Interface edits in a nanobody designed against a Ferrimonas marina antitoxin-like protein

The surface covered by the binder was a patch of helices and loops in which aromatic and aliphatic side chains lay alongside acidic and polar ones. It belonged to the antitoxin Xre/MbcA/ParS-like toxin-binding domain-containing protein of Ferrimonas marina, and the binder was a nanobody (VHH). All structures and effects on binding were computed predictions, not measurements.

Target sequence, possibly one domain of the protein: MGMAQQQAAVGVLERWGLPPAKAAEVSQGVAEGALGREQRAALILQIDSHLADLFENPDNRFGFMAMPNHNPFFEGRSPLSVISSGLDEDLEGVARRIATLAGQGSGLW

Starting binder sequence: QVQLQESGGGLVQAGGSLRLSCAASGSISTDVMWTWYRQAPGKQREWVATMINNRKLSYASSVEGRFTLSRDNAKNTVYLQMNSLKPEDTAVYYCNLLIGRGQYWGQGTQVTVSS

In silico complex, binder last:
């Protein structure tokens, strides 16, 4: 798992639009969180993998993460802004919704 | 710049059918995300159905089996076929398109289902 996965996750956050310092903070998460850095990196990379399955054009992946989302979980916030809280439940919630959209089933995403 | 025009709303009896259309102006690629939302008075906007890249279709559980999403690429139009309509389907229906770094909304079309 190691440093390569963590560096890749920071890189993904930067490509979605976070400044480098913020991407590092978000990848680490808040101190109160139960998830470790490896688990957070895996979720971030999972989201990126599902976006690649959904969108052939990388600009659509960025747009999806950066644009307001009006499904109930997002409440008009972008997926990236939700993840930016650094809270585990926000990262897990976004990961779950995108996984559902990508083929985990029909229903609420 | 893309503009969306919705049509096909109206008044219908419970059990009836309507087909909504959302036509995009201009040239768009097939690698896009179309979404229908609906909003009834006093309620939060509700996701209804999504089509991504002509291949991935997803429906809210409240409409699955009754609503069908389809697309005519030559006309840059997405359709929402609504069958077995119920009074709780009454809402303004909104079309949303995500393409590249842009997000676009239609004006909404009213659907009213009488009992």
């Amino acid at each position: 798992m190691g440093m390569a996965q963590q560096q890749a996750a920071v890189g993904v956050l930067e490509r979605w639009g976070l400044p480098p310092a913020k991407a590092a903070e978000v990848s680490q998460g808040v101190a109160e969180g139960a998830l470790g850095r490896e688990q957070r990196a895996a979720l971030i990379l999972q989201i990126d993998s599902h976006l690649a399955d959904l969108f052939e054009n990388p600009d659509n992946r960025f747009g999806f993460m950066a644009m307001p989302n009006h499904n109930p979980f997002f409440e008009g916030r972008s997926p990236l802004s939700v993840i930016s809280s650094g809270l585990d439940e926000d990262l897990e919630g976004v990961a779950r919704r995108i996984a559902t959209l990508a083929g985990q089933g029909s229903g609420l995403w | 710049q893309v503009q969306l025009q919705e049509s096909g709303g109206g008044l219908v009896q419970a059990g009836g059918s309507l087909r909504l259309s959302c036509a995009a102006s201009g040239s768009i690629s097939t690698d896009v995300m179309w979404t229908w939302y609906r909003q009834a008075p006093g309620k939060q906007r509700e996701w209804v159905a999504t089509m991504i890249n002509n291949r991935k279709l997803s429906y809210a559980s409240s409409v699955e089996g009754r609503f069908t999403l389809s697309r005519d690429n030559a006309k840059n139009t997405v359709y929402l076929q609504m069958n077995s309509l119920k009074p709780e389907d009454t809402a303004v229906y909104y079309c949303n398109l995500l393409i590249g770094r842009g997000q676009y909304w239609g004006q909404g079309t009213q659907v009213t289902v009488s009992s």

Residues were numbered sequentially along each chain, without an antibody numbering scheme. Every edit was made in the binder, and each trial was compared with the parent sequence, meaning the best design up to that point.

Trial 1 combined D31W in CDR1 with Y59S in CDR2. Asp31 had hydrogen-bonded to target Asn60 and the backbone of target Glu56 and Asn57, while Tyr59 shared a backbone hydrogen bond with target Gly107. The variant ranked far worse and could not be placed reliably on the target. A bulky indole probably suited this polar site poorly, although Y59S may have contributed.

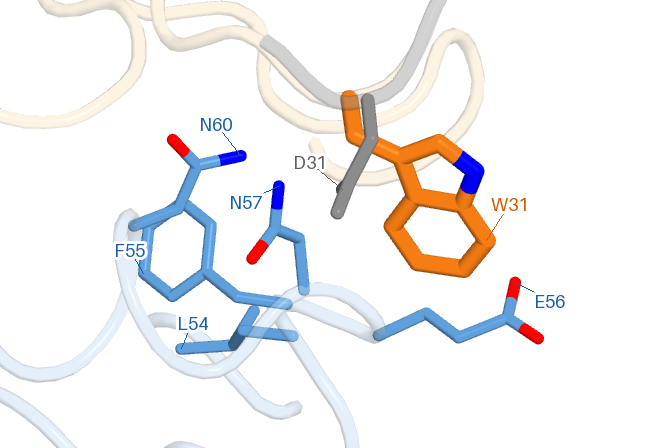
D31W beside target Glu56, Asn57 and Asn60, with the old side chain gray, the new one orange and target residues blue. Here and below, any dashes link polar atoms that lie close in one sampled model; the text follows the consensus of the predictions, so the two can differ.

Trial 2 introduced T30S, K56R and, in CDR3, G100R. Thr30 had no lasting contact, Lys56 rested against target Leu54, and the Gly100 backbone hydrogen-bonded to target Asn60. This design ranked worse. Arg56 bonded to the backbone of target Ala102 and Arg100 formed a salt bridge with target Asp59, but neighboring CDR3 residues lost packing against target Phe62 and Gly63. Replacing glycine may have disturbed the loop's fit.

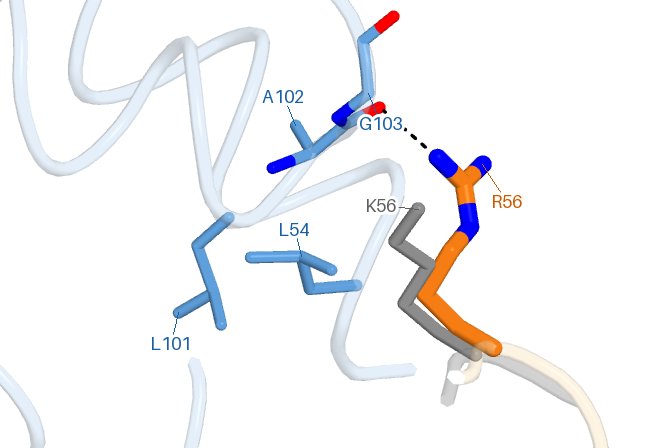
K56R with target Leu54, Leu101 and Ala102.

In trial 3, D31N altered the hydrogen-bonding aspartate, and R55I replaced a CDR2 arginine salt-bridged to target Glu56. The pair ranked worse. Asn31 kept only its backbone bond to target Asn60, while Ile55 met target Ser106 and Gly107. These new contacts apparently did not repay the loss of the two charged groups.

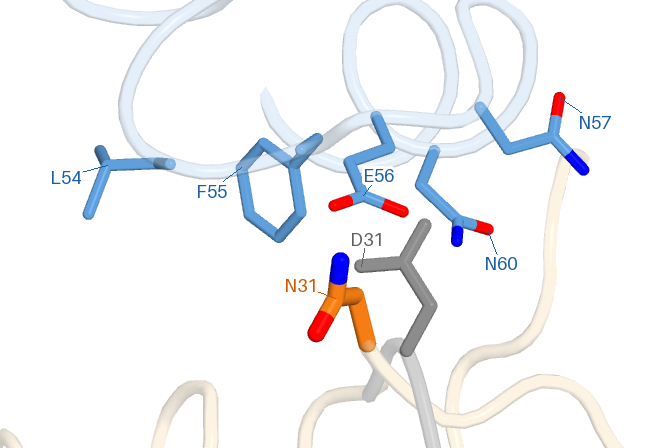
D31N near target Glu56, Asn57 and Asn60.

Trial 4 made the CDR3 edits I99Y and G102T. Ile99 had only grazed target Asn60, and Gly102 had no consistent partner. The variant ranked far better and became the parent sequence. Tyr99 remained marginal and Thr102 brushed target Gly63 and Met67, but binder Gly100 gained a backbone-to-backbone bond with target Asn60, and binder Arg101 packed against target Asp59. One or both edits may therefore have helped by shaping the loop.

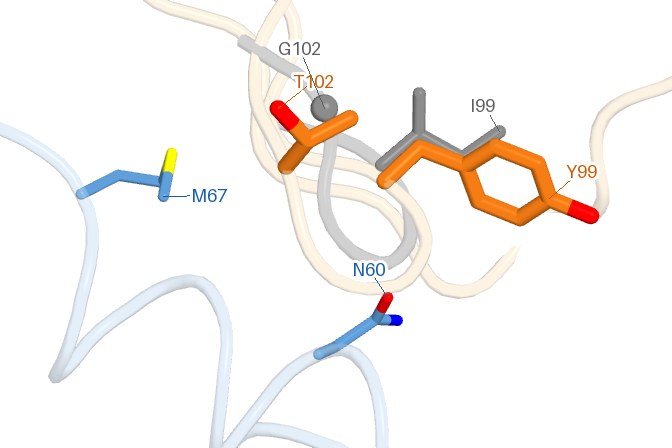
I99Y and G102T with target Asn60 and Met67.

Trial 5 paired S58R in CDR2 with Y99M, replacing residues in slight contact with target Trp109 and Asn60, respectively. It ranked worse. Arg58 packed against target Thr100 and bonded to its backbone, and Met99 stayed peripheral. Binder Gly100 lost its recently gained backbone bond, suggesting that the tyrosine had supported the loop.

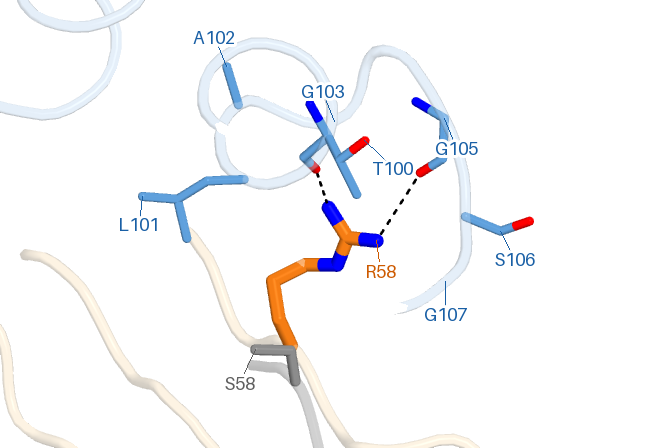
S58R beside target Thr100, Leu101 and Ala102.

Trial 6 tested R55K and Y99R. In the parent sequence, Arg55 only skimmed target Asp53, as Tyr99 did target Asn60. The result ranked far worse. Neither new residue made substantial contact, and both CDR3 contacts gained in trial 4 disappeared, as did a bond from binder Asn53 to the backbone of target Leu54. The cost thus seemed to arise indirectly, through neighboring residues.

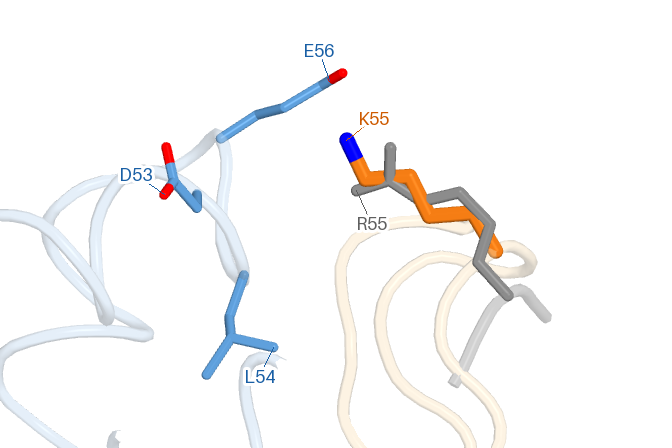
R55K with target Asp53, Leu54 and Glu56.

Trial 7 joined D31N to R101E. Asp31 had bonded to target Glu56, Asn57 and Asn60, while Arg101 lay against target Phe62 and formed a salt bridge with target Asp59. The design ranked far worse, and no dependable binding pose emerged. Glutamate would be expected to repel target Asp59, perhaps compounding weakened hydrogen bonding in CDR1.

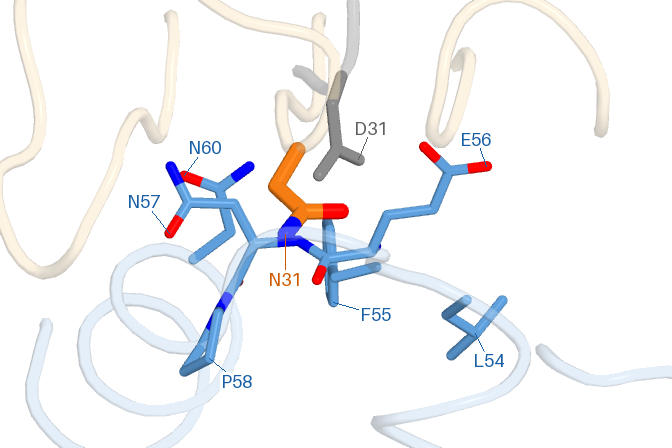
D31N laid onto the earlier design's pose, near target Glu56, Asn57 and Asn60.

The edits in trial 8 were G100S and Q103A, both in CDR3. Gly100 had bonded through its backbone to target Asn60, and Gln103 touched target Met67 and bonded to the backbone of target Pro68. Together they ranked far worse. Ser100 lacked the backbone-to-backbone bond, Ala103 retained only the packing, and binder Asp31 lost a bond to target Asn60. Alanine has no side-chain hydrogen bond donor, and serine may have restricted the loop's geometry.

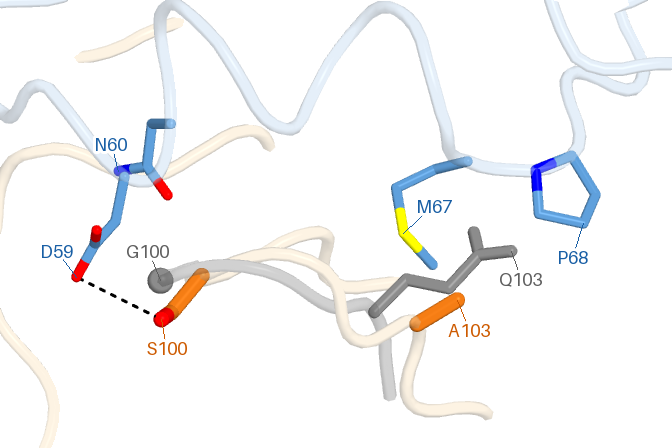
G100S and Q103A with target Asn60, Met67 and Pro68.

Trial 9 made V32I in CDR1 and S58F, at positions that lightly touched target Asn60 and Trp109, respectively. The variant ranked about the same, and the parent sequence was retained. Ile32 remained marginal, Phe58 packed against target Leu101, and binder Lys56 met target Leu54. The contacts did not explain why the added packing brought no gain.

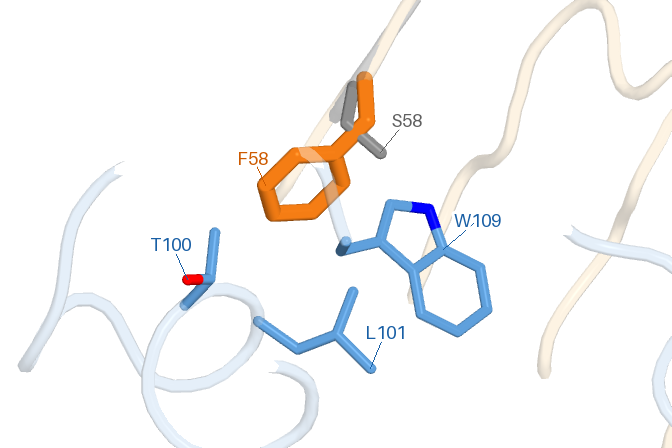
S58F beside target Thr100, Leu101 and Trp109.

In trial 10, Y99H and G100A changed the tyrosine that grazed target Asn60 and the glycine that hydrogen-bonded to it. This combination ranked far worse. His99 made little contact and, despite new contacts elsewhere, Ala100 lost the backbone-to-backbone bond and binder Leu98 left target Gly63. Even a methyl group may have been too much at binder position 100, although the tyrosine's removal could also account for the result.

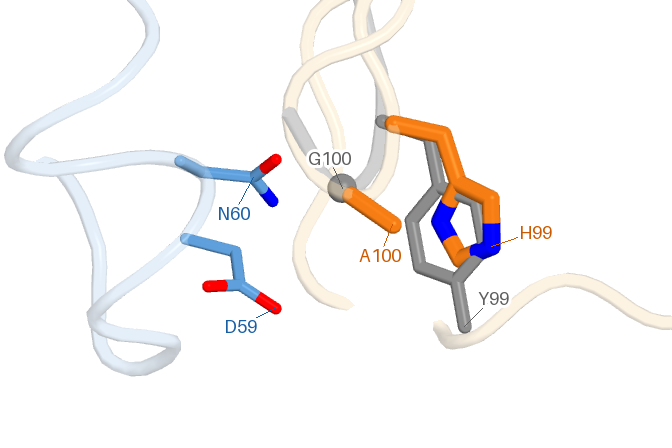
Y99H and G100A near target Asp59 and Asn60.

Trial 11 combined T50I and K56R in CDR2. Thr50 had scarcely reached target Trp109, and Lys56 now lay against target Leu101. The design ranked better, and both edits were carried forward. Ile50 packed against target Trp109, while Arg56 touched target Ala102 and bonded to its backbone. A nonpolar partner for the indole, a guanidinium donor for the backbone, or both plausibly outweighed losses elsewhere, including binder Met33's contact with target Trp109.

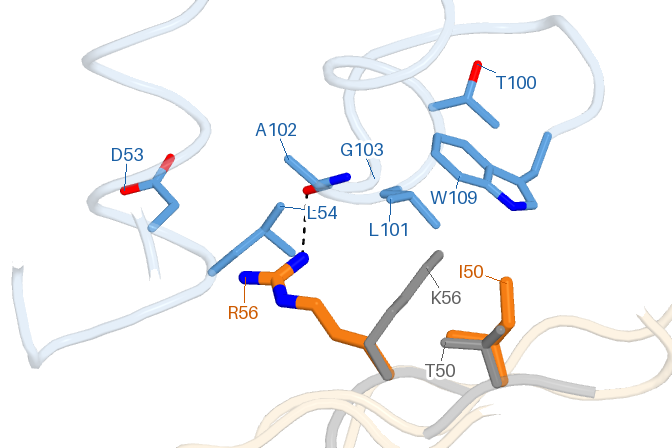
T50I and K56R with target Leu101, Ala102 and Trp109.

Trial 12 applied I50T and T102R, where Ile50 had rested on target Trp109 and Thr102 had brushed target Gly63 and Met67. It ranked worse than the parent sequence. Thr50 hardly reached the tryptophan, and Arg102 only skimmed target Met67. Binder Met33 and framework residues regained contacts, so the decline was consistent with a useful role for Ile50, though T102R could have shared responsibility.

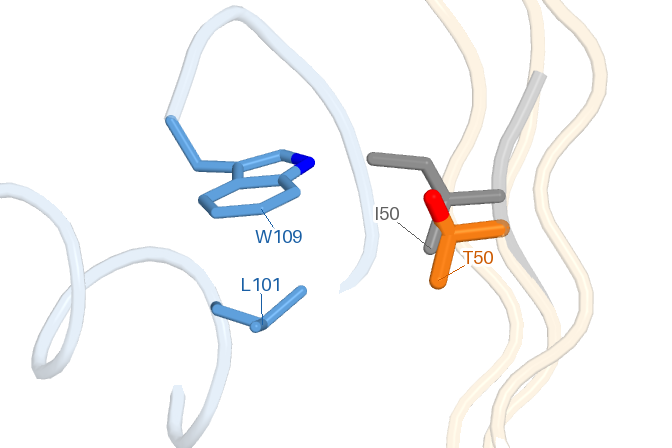
I50T beside target Leu101 and Trp109.

Trial 13 introduced S58A and R101I. Ser58 had been in faint contact with target Leu101, whereas Arg101 engaged target Asp59 and Phe62. The variant ranked far worse. Ala58 had no stable partner, Ile101 only grazed the target, and binder Arg56 shifted its bond from target Ala102 to Leu101. Losing the salt bridge and packing of binder Arg101 was the likeliest cause, in keeping with trial 7.

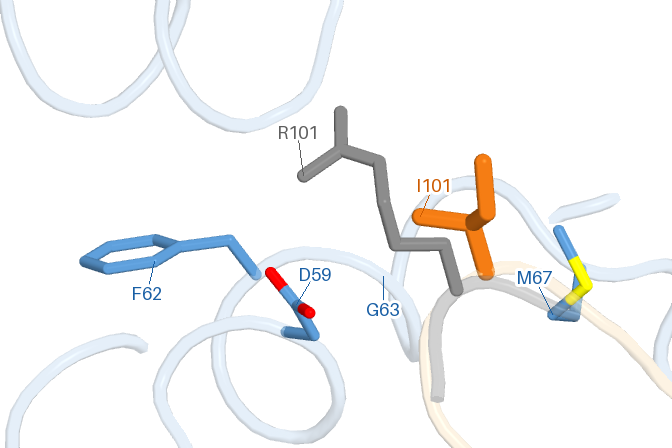
R101I with target Asp59, Phe62, Gly63 and Met67.

In trial 14, I50T and Y99Q replaced the isoleucine packed against target Trp109 and the tyrosine at the edge of target Asn60. The pair ranked far worse. This time Thr50 kept the tryptophan contact, and Gln99 stayed peripheral, but binder Arg101 no longer packed against target Asp59. This again suggested a less well-seated CDR3.

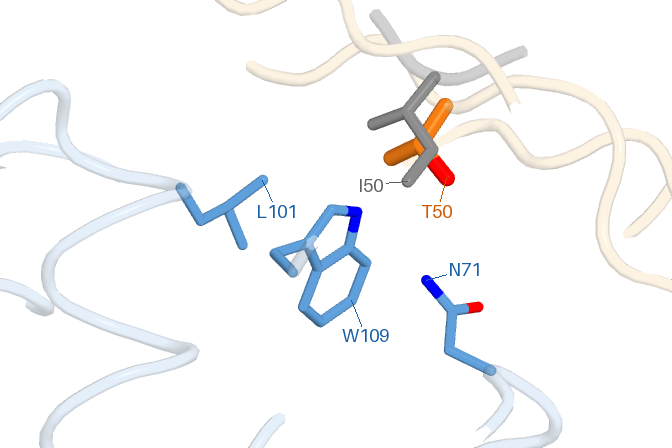
I50T near target Asn71, Leu101 and Trp109.

Trial 15 tested D31E with the CDR3 edit L98R. Asp31 had bonded to target Glu56, Asn57 and Asn60, and Leu98 nestled among target Phe55, Gly63, Phe64 and Met67. The resulting design ranked far worse. Glu31 preserved the hydrogen bonds but brought its negative charge close to target Glu56. Arg98 contacted only target Met67 and Pro68, and binder Arg101 lost its salt bridge. Charge repulsion and poorer hydrophobic packing probably both contributed.

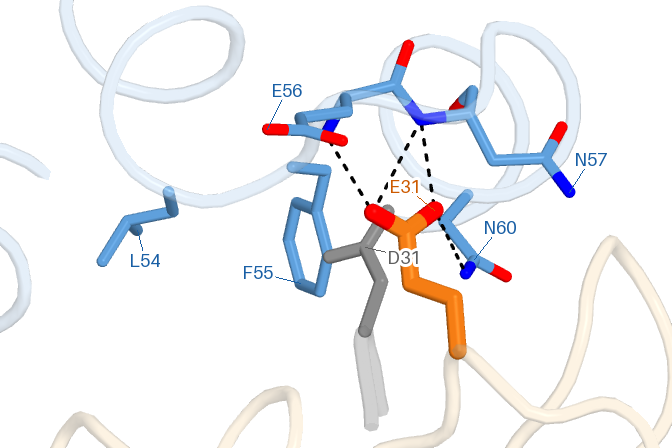
D31E beside target Glu56, Asn57 and Asn60.

Trial 16 made D31Y and L98Q at the same polar and hydrophobic sites. It ranked far worse. Tyr31 lay against target Glu56 and Asn57 without the aspartate's side-chain bonds, Gln98 kept only target Met67, and binder Arg101 parted from target Asp59 and Phe62. As in trial 15, a polar residue at binder position 98 seemed ill suited to the target's phenylalanines.

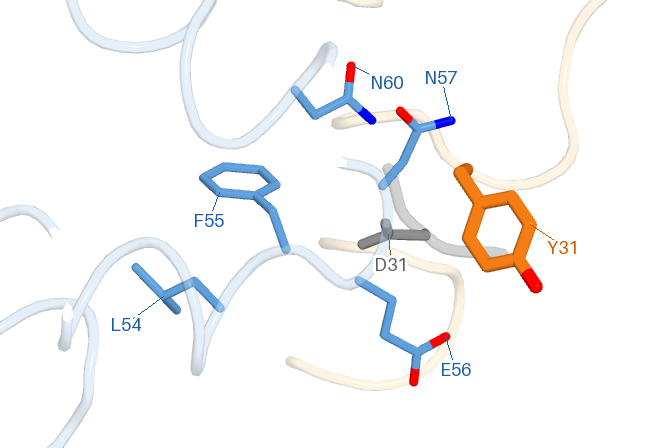
D31Y with target Glu56, Asn57 and Asn60.

Trial 17 combined T30S with the CDR2 edits N53G and S58M. Thr30 had no regular partner, while Asn53 and Ser58 brushed target Leu54 and Leu101, respectively. The variant ranked better and became the parent sequence. Met58 spanned target Leu101 and Trp109, and binder Arg56 gained packing and a hydrogen bond with that leucine, although binder Asp31 lost some packing. Methionine's flexible nonpolar chain was a plausible source of the gain, but Ser30 and Gly53, which made no lasting contacts, could have acted indirectly.

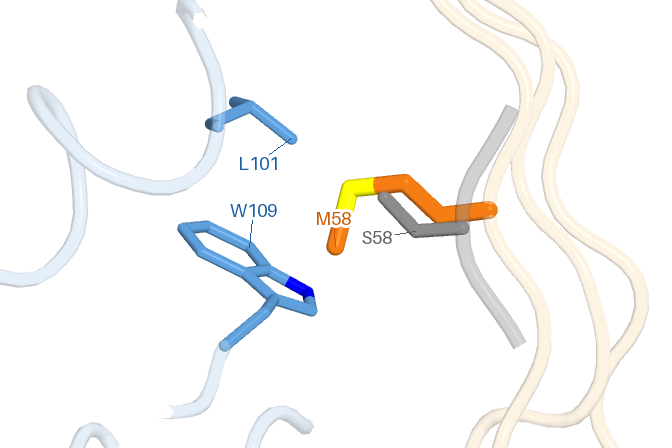
S58M beside target Leu101 and Trp109.

Trial 18 paired N54S in CDR2 with Y99Q. Asn54 had no consistent contact, and Tyr99 still grazed target Asn60. This design ranked worse. The new residues were equally peripheral, yet binder Arg55, Leu98 and Arg101 lost contacts with target Asp53, Phe55 and Asp59, respectively. Each edit may have unsettled its own loop.

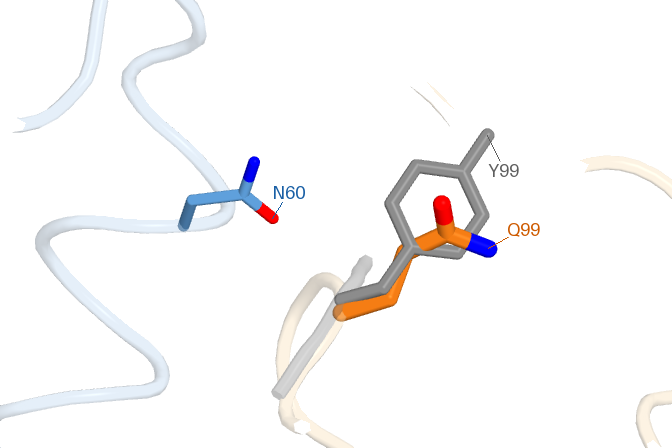
Y99Q near target Asn60.

Trial 19 introduced M58S, Y99R and T102S. Met58 had packed against target Leu101 and Trp109, Tyr99 had skimmed target Asn60, and Thr102 lay at the edge of target Gly63 and Met67. The combination ranked far worse. Ser58 found no steady partner, Arg99 and Ser102 made little contact, and binder Leu98 and Arg101 lost some packing. Both CDR2 and CDR3 probably fitted less closely.

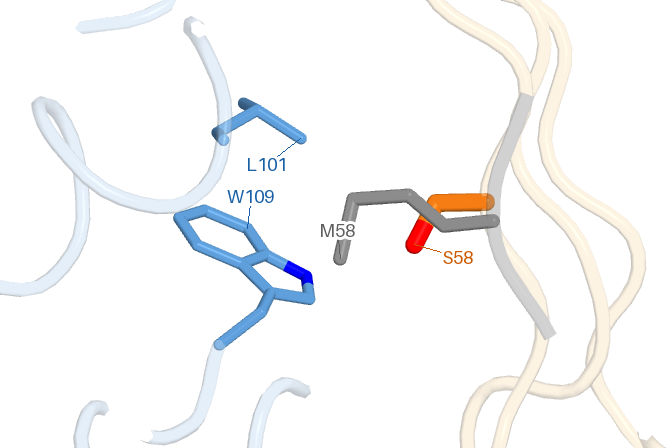
M58S with target Leu101 and Trp109.

The best design overall was that of trial 17, carrying T30S, T50I, N53G, K56R, S58M, I99Y and G102T. It ranked far better than the starting binder, and its interface was predicted with confidence.

Final binder sequence: QVQLQESGGGLVQAGGSLRLSCAASGSISSDVMWTWYRQAPGKQREWVAIMIGNRRLMYASSVEGRFTLSRDNAKNTVYLQMNSLKPEDTAVYYCNLLYGRTQYWGQGTQVTVSS

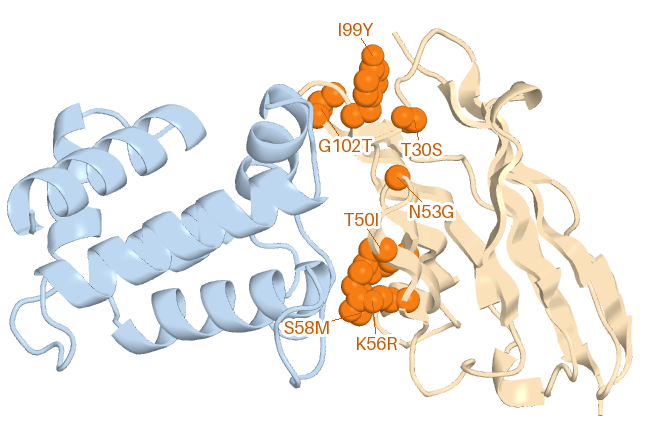
The final complex, with the target pale blue, the binder pale orange and side chains that differ from the start as orange spheres.

Taken together, the predictions favored a short acidic side chain, binder Asp31, against target Glu56, Asn57 and Asn60. In CDR3 they favored nonpolar Leu98 on target Phe55, Phe64 and Met67, positively charged Arg101 at target Asp59, and the Gln103 amide at the backbone of target Pro68. Binder Tyr99, Gly100 and Thr102 appeared to support this loop. In CDR2 they favored nonpolar Ile50 and Met58 on the patch formed by target Leu101 and Trp109, with binder Arg56 bonding to the nearby backbone. Binder Met33, Ile52 and Trp47 added hydrophobic packing, and framework Tyr37, Arg45 and Trp105 lay against target His70, but none of these was varied.

Because edits always came in groups, each single-position preference remained an inference. The predictions disfavored every design that replaced binder Asp31, made position 98 polar, gave position 100 a side chain or removed the positive charge at position 101. They also disfavored every design that gave up binder Tyr99, even though that residue hardly touched the target.